A nanobody against a Loigolactobacillus bifermentans protein

The starting design was a 118-residue nanobody, set against a mostly helical face of the 5-bromo-4-chloroindolyl phosphate hydrolysis protein from Loigolactobacillus bifermentans. All structures and binding outcomes here were computed, not measured.

Target sequence: MALVLGLLLHYYLKRKQPVDETVPTASPERLAHYRSLGMSNADIRFFRSTMQTAAQQIEQLETNMAAAPKLKAIELHDEPVQVSQATFKALVQTPQKLTVAADFLYRHLPRLVQLSQDYLAISQHTVKDKDTYTVLSESAALITELAQTLKADYQQVVADDQADLAVNMQLAREELAKANAEKEPSDNDRN

Starting nanobody, numbered sequentially rather than by an antibody scheme: QVKLEESGGGLVQAGGSLRLSCAASGSLINIDSIGWFRQAPGKEREFVADINLINGNTYYADSVKGRFTIYRDNYKNTVYLQMNSLKPEDTAVYYCNAKHLFKSGGYWGQGTQVTVSS

In silico complex, binder last:
Amino acid sequence: MALVLGLLLHYYLKRKQPVDETVPTASPERLAHYRSLGMSNADIRFFRSTMQTAAQQIEQLETNMAAAPKLKAIELHDEPVQVSQATFKALVQTPQKLTVAADFLYRHLPRLVQLSQDYLAISQHTVKDKDTYTVLSESAALITELAQTLKADYQQVVADDQADLAVNMQLAREELAKANAEKEPSDNDRN
Amino acid sequence: QVKLEESGGGLVQAGGSLRLSCAASGSLINIDSIGWFRQAPGKEREFVADINLINGNTYYADSVKGRFTIYRDNYKNTVYLQMNSLKPEDTAVYYCNAKHLFKSGGYWGQGTQVTVSS
């Protein structure tokens, strides 16, 4: 009697807590989205790990770009933090684009984080000679080139959206041209 | 780490309006949505409204549709809940909640009291 009741209570408590053992790695709405895209649990785990690393790198980049006047100027002009955040957001919405974003995720973003960290470390030396300022100037130029490369990465990730808009714009122009041609008697003279 | 701070609660007469603010400190890159829940004395906490930070979509409980509007200010990392045509049944503590993109949990504010007198 007591052992059976203890087992039933244990089962009831586990059943009442199945959410803890099956707690999703993301919000229920987000997980439903990923599953509707055909992602397996392994796909979701890989995506989550990849994007968590990218989020940490973007947070570090934001800190780095705000920490020196030259880097602030690069952020104001080329916006590598904002571009990285937009790319991240596009990937969260459409995980299938991870393969298109491989250079961003594994090469360009990590490199920019490292270069900005190295820039900051050198820029804070108490004594700087001509060679030091030369290295800082060259590093800032590379940081600028990588920031521009991040723009290309973003454009690659959103290319399908732009292509879809271009097609829809062309269809809309064609519909407007047909409507205007039907209103104007002289359109038949162009032949 | 994200920290949430609510403000804008208070006492208002039925038919009146209030605007709640949820100020987020820290990075929002890992945050899927920010929204509001409320809890009246002796009742369970219930969903009020939510705005998704990824796609901008808004969601409302049926009891507040048409009266409440949720929106964000990207520059201040702040989410607002405009509450119009308030009713005594809207009286509750309102909690800001931020849902994590990749974890089942999230972050909660301390709550702000809204009291609607008849």

In CDR1, S27 hydrogen-bonded to target E59, I29 lay against target A55, I58, E59 and F88, and D32 paired with target R30. In CDR2, L53 and I54 met target K89, with I54 also reaching target V92. CDR3 set L101 and F102 around target F88, paired K99 with target E29, and bonded through the K103 backbone to target T25. Every change below was made in the nanobody and judged against the working design, the best so far.

The first variant combined D32Q, K103N and S104Q. D32 had held the salt bridge to target R30, K103 the backbone bond to target T25, and S104 had grazed target T25 and A26. This variant was predicted to lose much of its affinity. No reliable pose emerged; losing the charge pair may have mattered, but the changes were not separated.

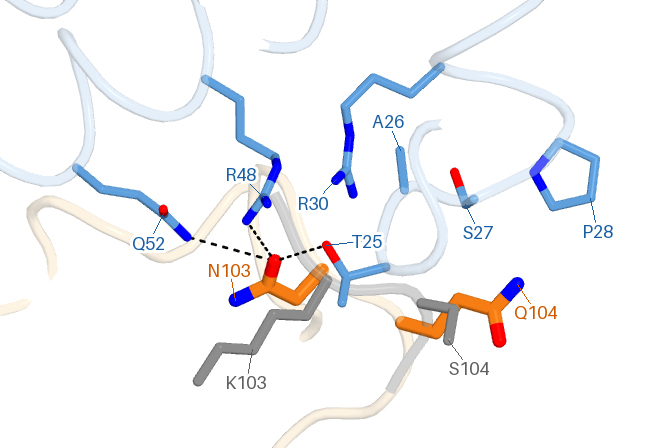
K103N and S104Q near target T25, A26 and S27, with old side chains gray, new ones orange and target residues blue. Here and below, any dashes link polar atoms that lie close in one sampled model; the text counts only contacts that most of the models share.

Y59R replaced a CDR2 tyrosine that had no consistent contact with the target. The change stabilized the modelled complex and entered the working design. R59 formed a salt bridge with target E29, and S104 gained a backbone bond to target T25. The long, positive side chain probably reached a carboxylate that tyrosine could not use.

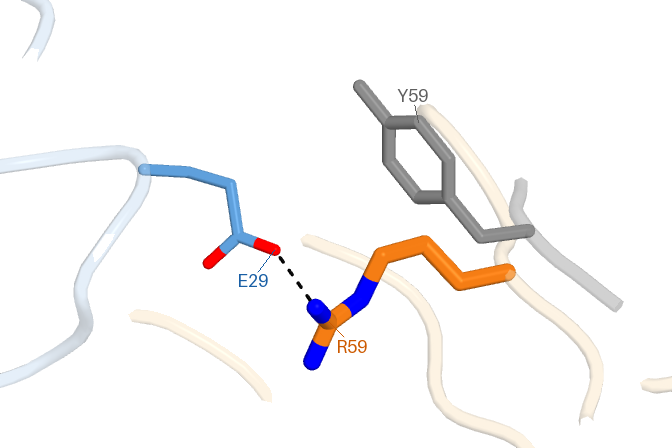
Y59R beside target E29.

N52D altered a CDR2 asparagine that brushed target R30. For predicted binding it was inconsequential, and it was not kept. D52 made a salt bridge with that arginine, but the S104 bond to target T25 disappeared, perhaps cancelling the benefit.

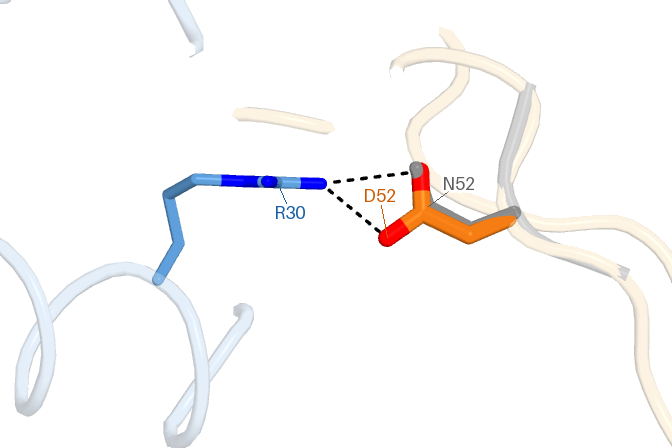
N52D beside target R30, with the old binder laid onto the new pose.

L53Y and S104P changed residues that bonded through their backbones to target K89 and T25, respectively. The variant kept about the same predicted affinity and was set aside. Y53 preserved its bond, as a main-chain contact can, whereas P104, lacking an amide hydrogen, only skimmed target A26 and S27. F102 traded target F47 for F88.

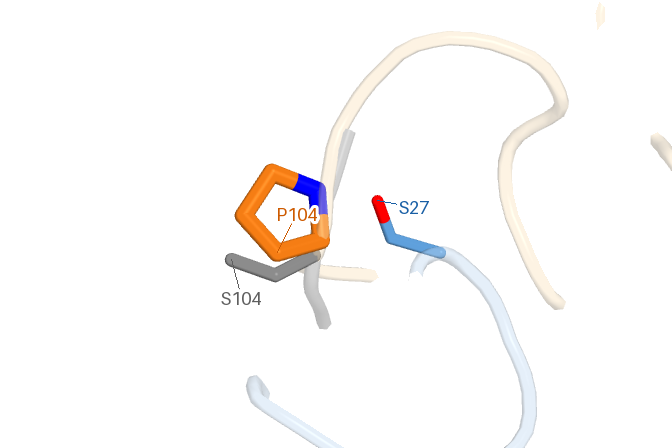
S104P near target S27, with the old binder laid onto the new pose.

L53Y and S104P then came with H100D, at a histidine lightly touching target A26. Together they stabilized the computed complex and became part of the working design. L101 gained contact with target R30, but D100 still only grazed target A26, and the bonds from positions 53 and 104 lapsed. Comparison with the preceding variant points to H100D in this background, though the contacts do not explain why.

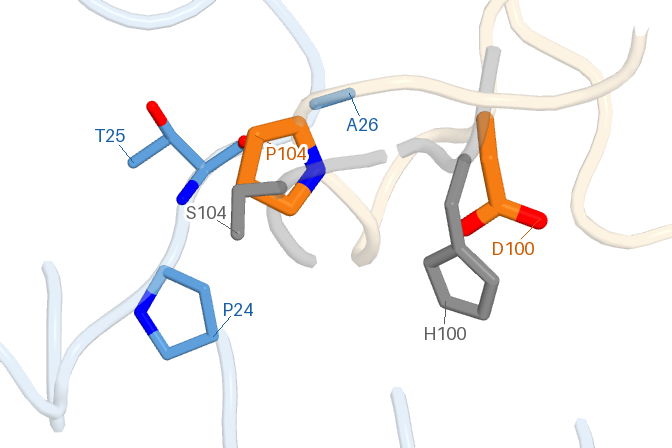
S104P and H100D near target P24, T25 and A26.

I29L, Y53H and F102A came next. I29 had rested on target A55, E59, Q85 and F88, Y53 had brushed target K89, and F102 had lain against target R48, M51, Q52 and F88. The combination was very harmful to predicted binding. No dependable pose remained, plausibly because alanine removed a large hydrophobic anchor, although the other changes may have contributed.

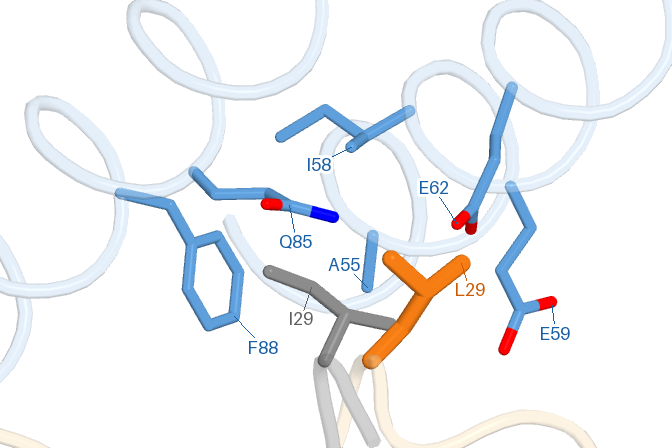
I29L near target A55, I58, E59 and F88, with the variant laid onto the earlier pose.

F102W enlarged that same phenylalanine, while G105E replaced a glycine with no steady target contact. This variant gained predicted affinity, and both changes were carried forward. W102 spread across target A26, Y34, F47, R48, M51 and Q52 and made a backbone bond to A26, while L101 gained one to target S27. The broader indole probably filled the site better. E105 found no regular partner, but an indirect contribution cannot be excluded.

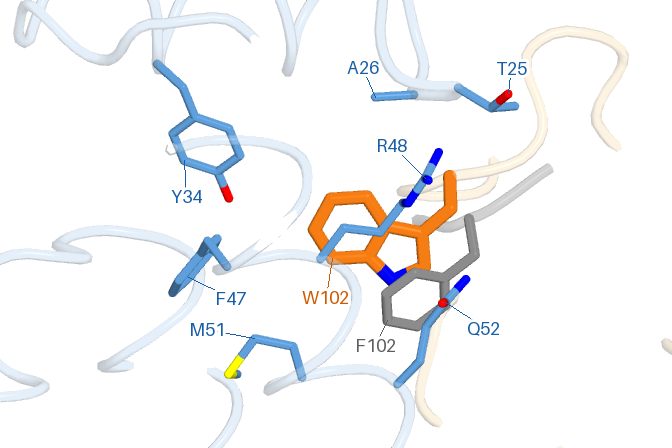
F102W among target A26, Y34, F47, R48, M51 and Q52.

S27N and P104K replaced the serine bonded to target E59 and the proline now resting on target T25. They strongly destabilized the modelled complex. N27 kept its bond, but K104 hardly reached target T25, and the backbone bonds from L101 to target S27 and Y53 to target K89 were lost. Proline may have been holding the reworked CDR3 in shape, though it was not tested separately.

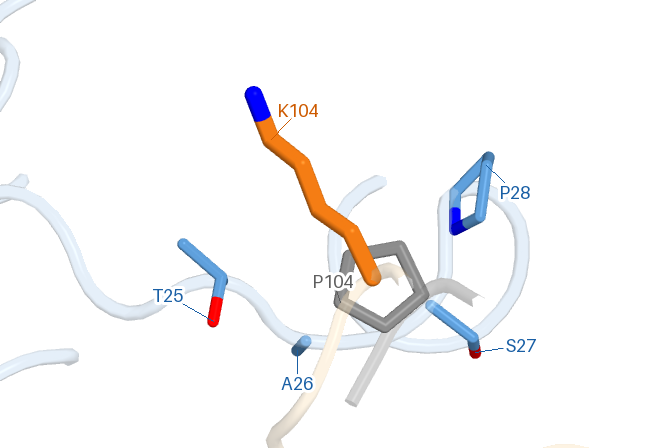
P104K beside target T25, A26, S27 and P28.

D100N and W102R changed an aspartate grazing target S27 and the tryptophan lying against target Y34, F47 and M51. For binding, the pair was predicted to be very harmful. The nanobody took a different pose, with N100 out of steady contact and R102 just reaching target D20 and T22. Arginine presumably suited a hydrophobic site bordered by target R48 poorly, although D100N may share the cost.

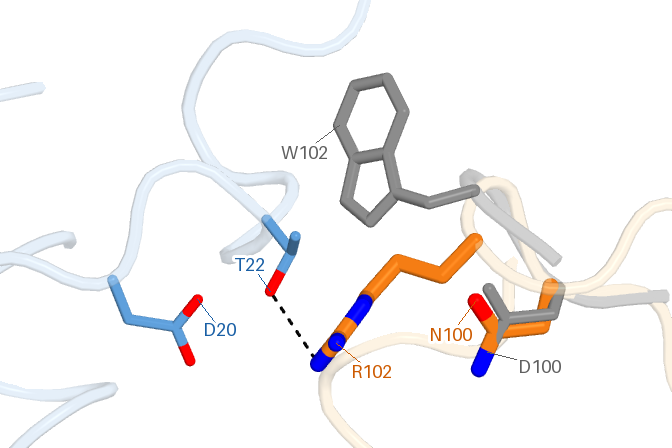
W102R and D100N with target D20 and T22, the old binder laid onto the new pose.

S27Y and L101F put rings in place of the serine at target E59 and the leucine against target R30, F88 and V92. The variant lost a great deal of predicted affinity. It had no trustworthy pose, and either ring could have crowded its site.

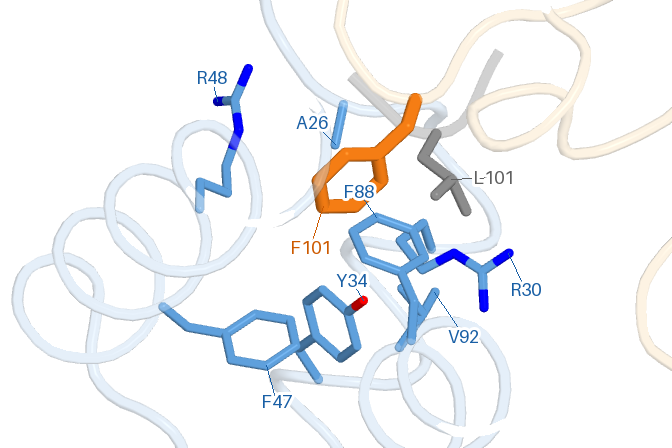
L101F among target R30, Y34, F47, F88 and V92.

I29S, L101F and W102F altered the residues covering target A55 and I58, F88 and V92, and Y34 and F47, respectively. The computed complex was greatly destabilized. The pose shifted: F101 moved onto target F47 and M51, F102 slid toward target A55 and F88, S29 retained only glancing contacts, and binder S27 let go of target E59. The rings apparently rearranged without replacing the original fit.

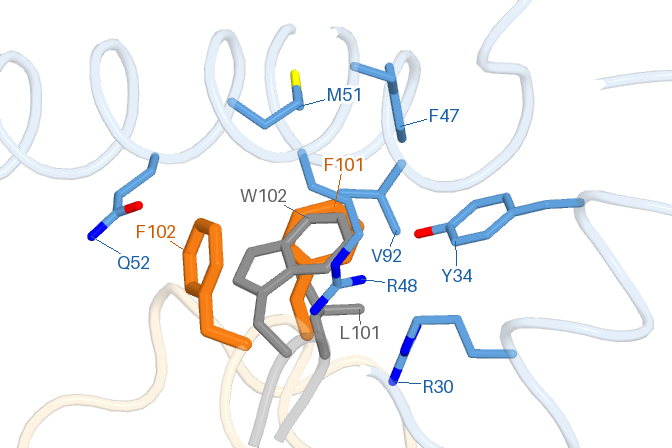
W102F and L101F among target R30, Y34, F47, M51 and V92.

N30D changed a CDR1 asparagine that only skimmed target A55 and F88. On its own, it was very harmful to predicted binding. No pose could be assigned with confidence. Such light contacts do not explain so large a loss, though a charge may be costly beside this nonpolar patch.

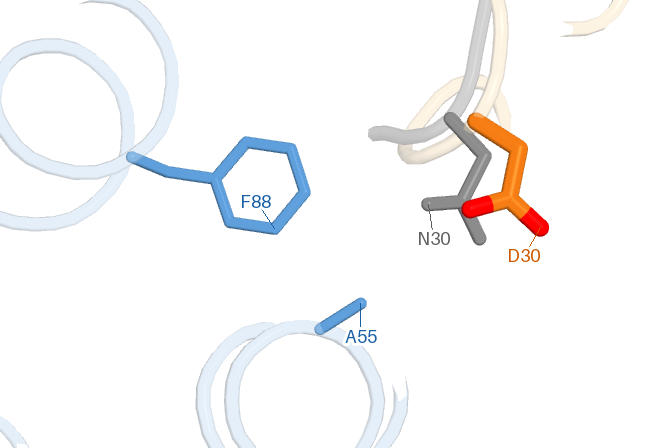
N30D near target A55 and F88, with the variant laid onto the earlier pose.

L101F and W102F were then tried with I29 intact, again replacing the leucine on target F88 and V92 and the tryptophan on target Y34 and F47. This variant also lost much of its predicted affinity. Its placement was uncertain, and the pair evidently did damage without I29S, perhaps by putting bulk at the wrong position.

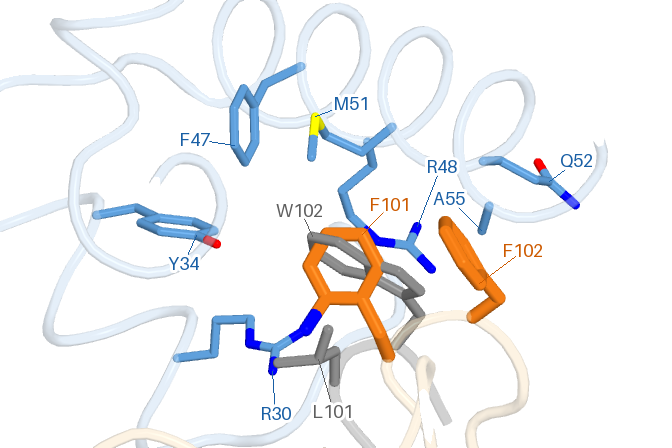
W102F and L101F near target R30, Y34, F47, R48 and M51.

N30D, N52T and Y53L replaced asparagines brushing target A55 and F88 and target R30, respectively, and the tyrosine backbone-bonded to target K89. They sharply destabilized the predicted complex. No clear pose resulted, and since N30D alone had done likewise, little can be said about its companions.

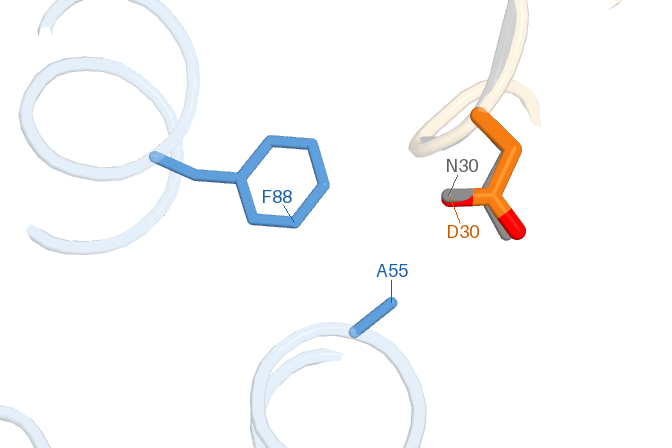
N30D beside target A55 and F88, with the variant laid onto the earlier pose.

N30G, I54F and L101Y changed the same CDR1 asparagine, the isoleucine on target K89 and V92, and the leucine that also met target V92. For modelled binding, this was very harmful. The nanobody could not be reliably placed; two rings may have crowded that valine, or glycine may have loosened CDR1.

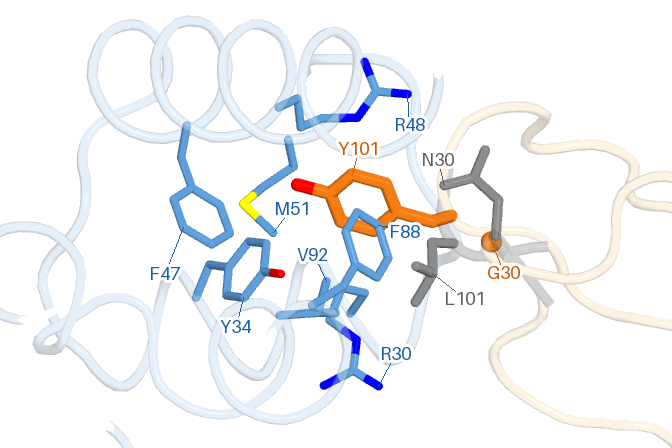
L101Y and N30G with target R30, Y34, F47, F88 and V92.

N52T, Y53R and I54V rewrote the CDR2 stretch touching target R30, K89 and V92. The variant was predicted to lose affinity heavily. T52 had no lasting contact, and R53 and V54 only grazed target K89. Arginine beside lysine and a shorter hydrophobic side chain could both have cost binding, even though an unfavorable approach of framework R72 to target K89 disappeared.

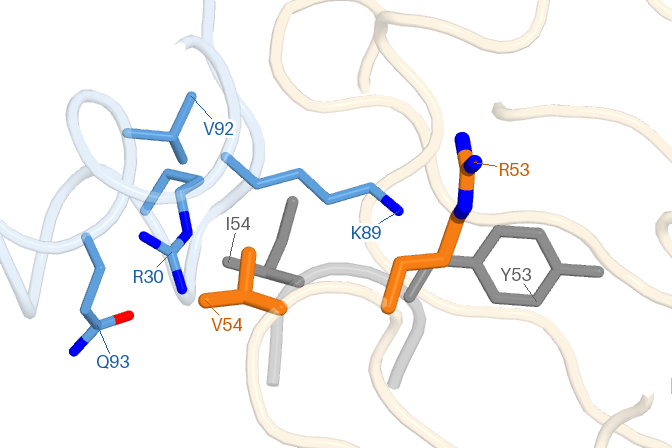
I54V and Y53R near target R30, K89, V92 and Q93.

The best design overall therefore carried L53Y, Y59R, H100D, F102W, S104P and G105E. It was predicted to bind far better than the start, with a confidently modelled interface.

Final sequence: QVKLEESGGGLVQAGGSLRLSCAASGSLINIDSIGWFRQAPGKEREFVADINYINGNTRYADSVKGRFTIYRDNYKNTVYLQMNSLKPEDTAVYYCNAKDLWKPEGYWGQGTQVTVSS

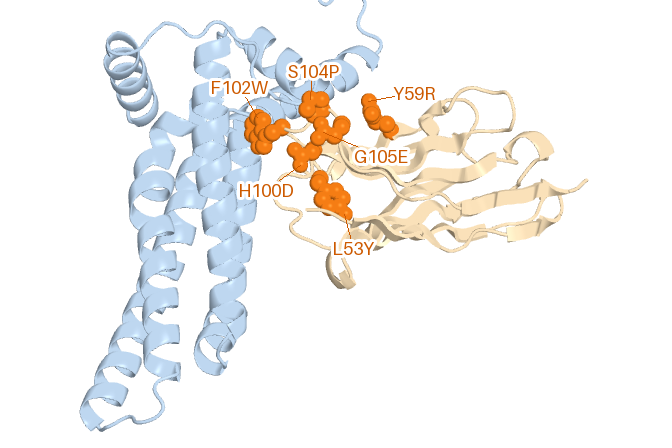
The final complex, with the target pale blue, the binder pale orange and side chains that differ from the start as orange spheres.

The predictions favor a hydrophobic core of binder residues: tryptophan at 102 against target Y34, F47 and M51, leucine at 101 on target F88 and V92, and isoleucines at 29 and 54 on the neighboring helical surface. Around it, they favor backbone bonds from 101 and 102 to target S27 and A26 and from 53 to target K89, proline at 104 on target T25, serine at 27 for target E59, and aspartate at 32 for target R30. Arginine at 59 and aspartate at 100 helped when introduced, though neither was a prominent contact in the final model.

They disfavor aspartate at binder position 30 most clearly. On the evidence of combined changes only, they also argue against rings at 101, smaller or charged residues at 102, and trimming the hydrophobic side chains at 29 and 54.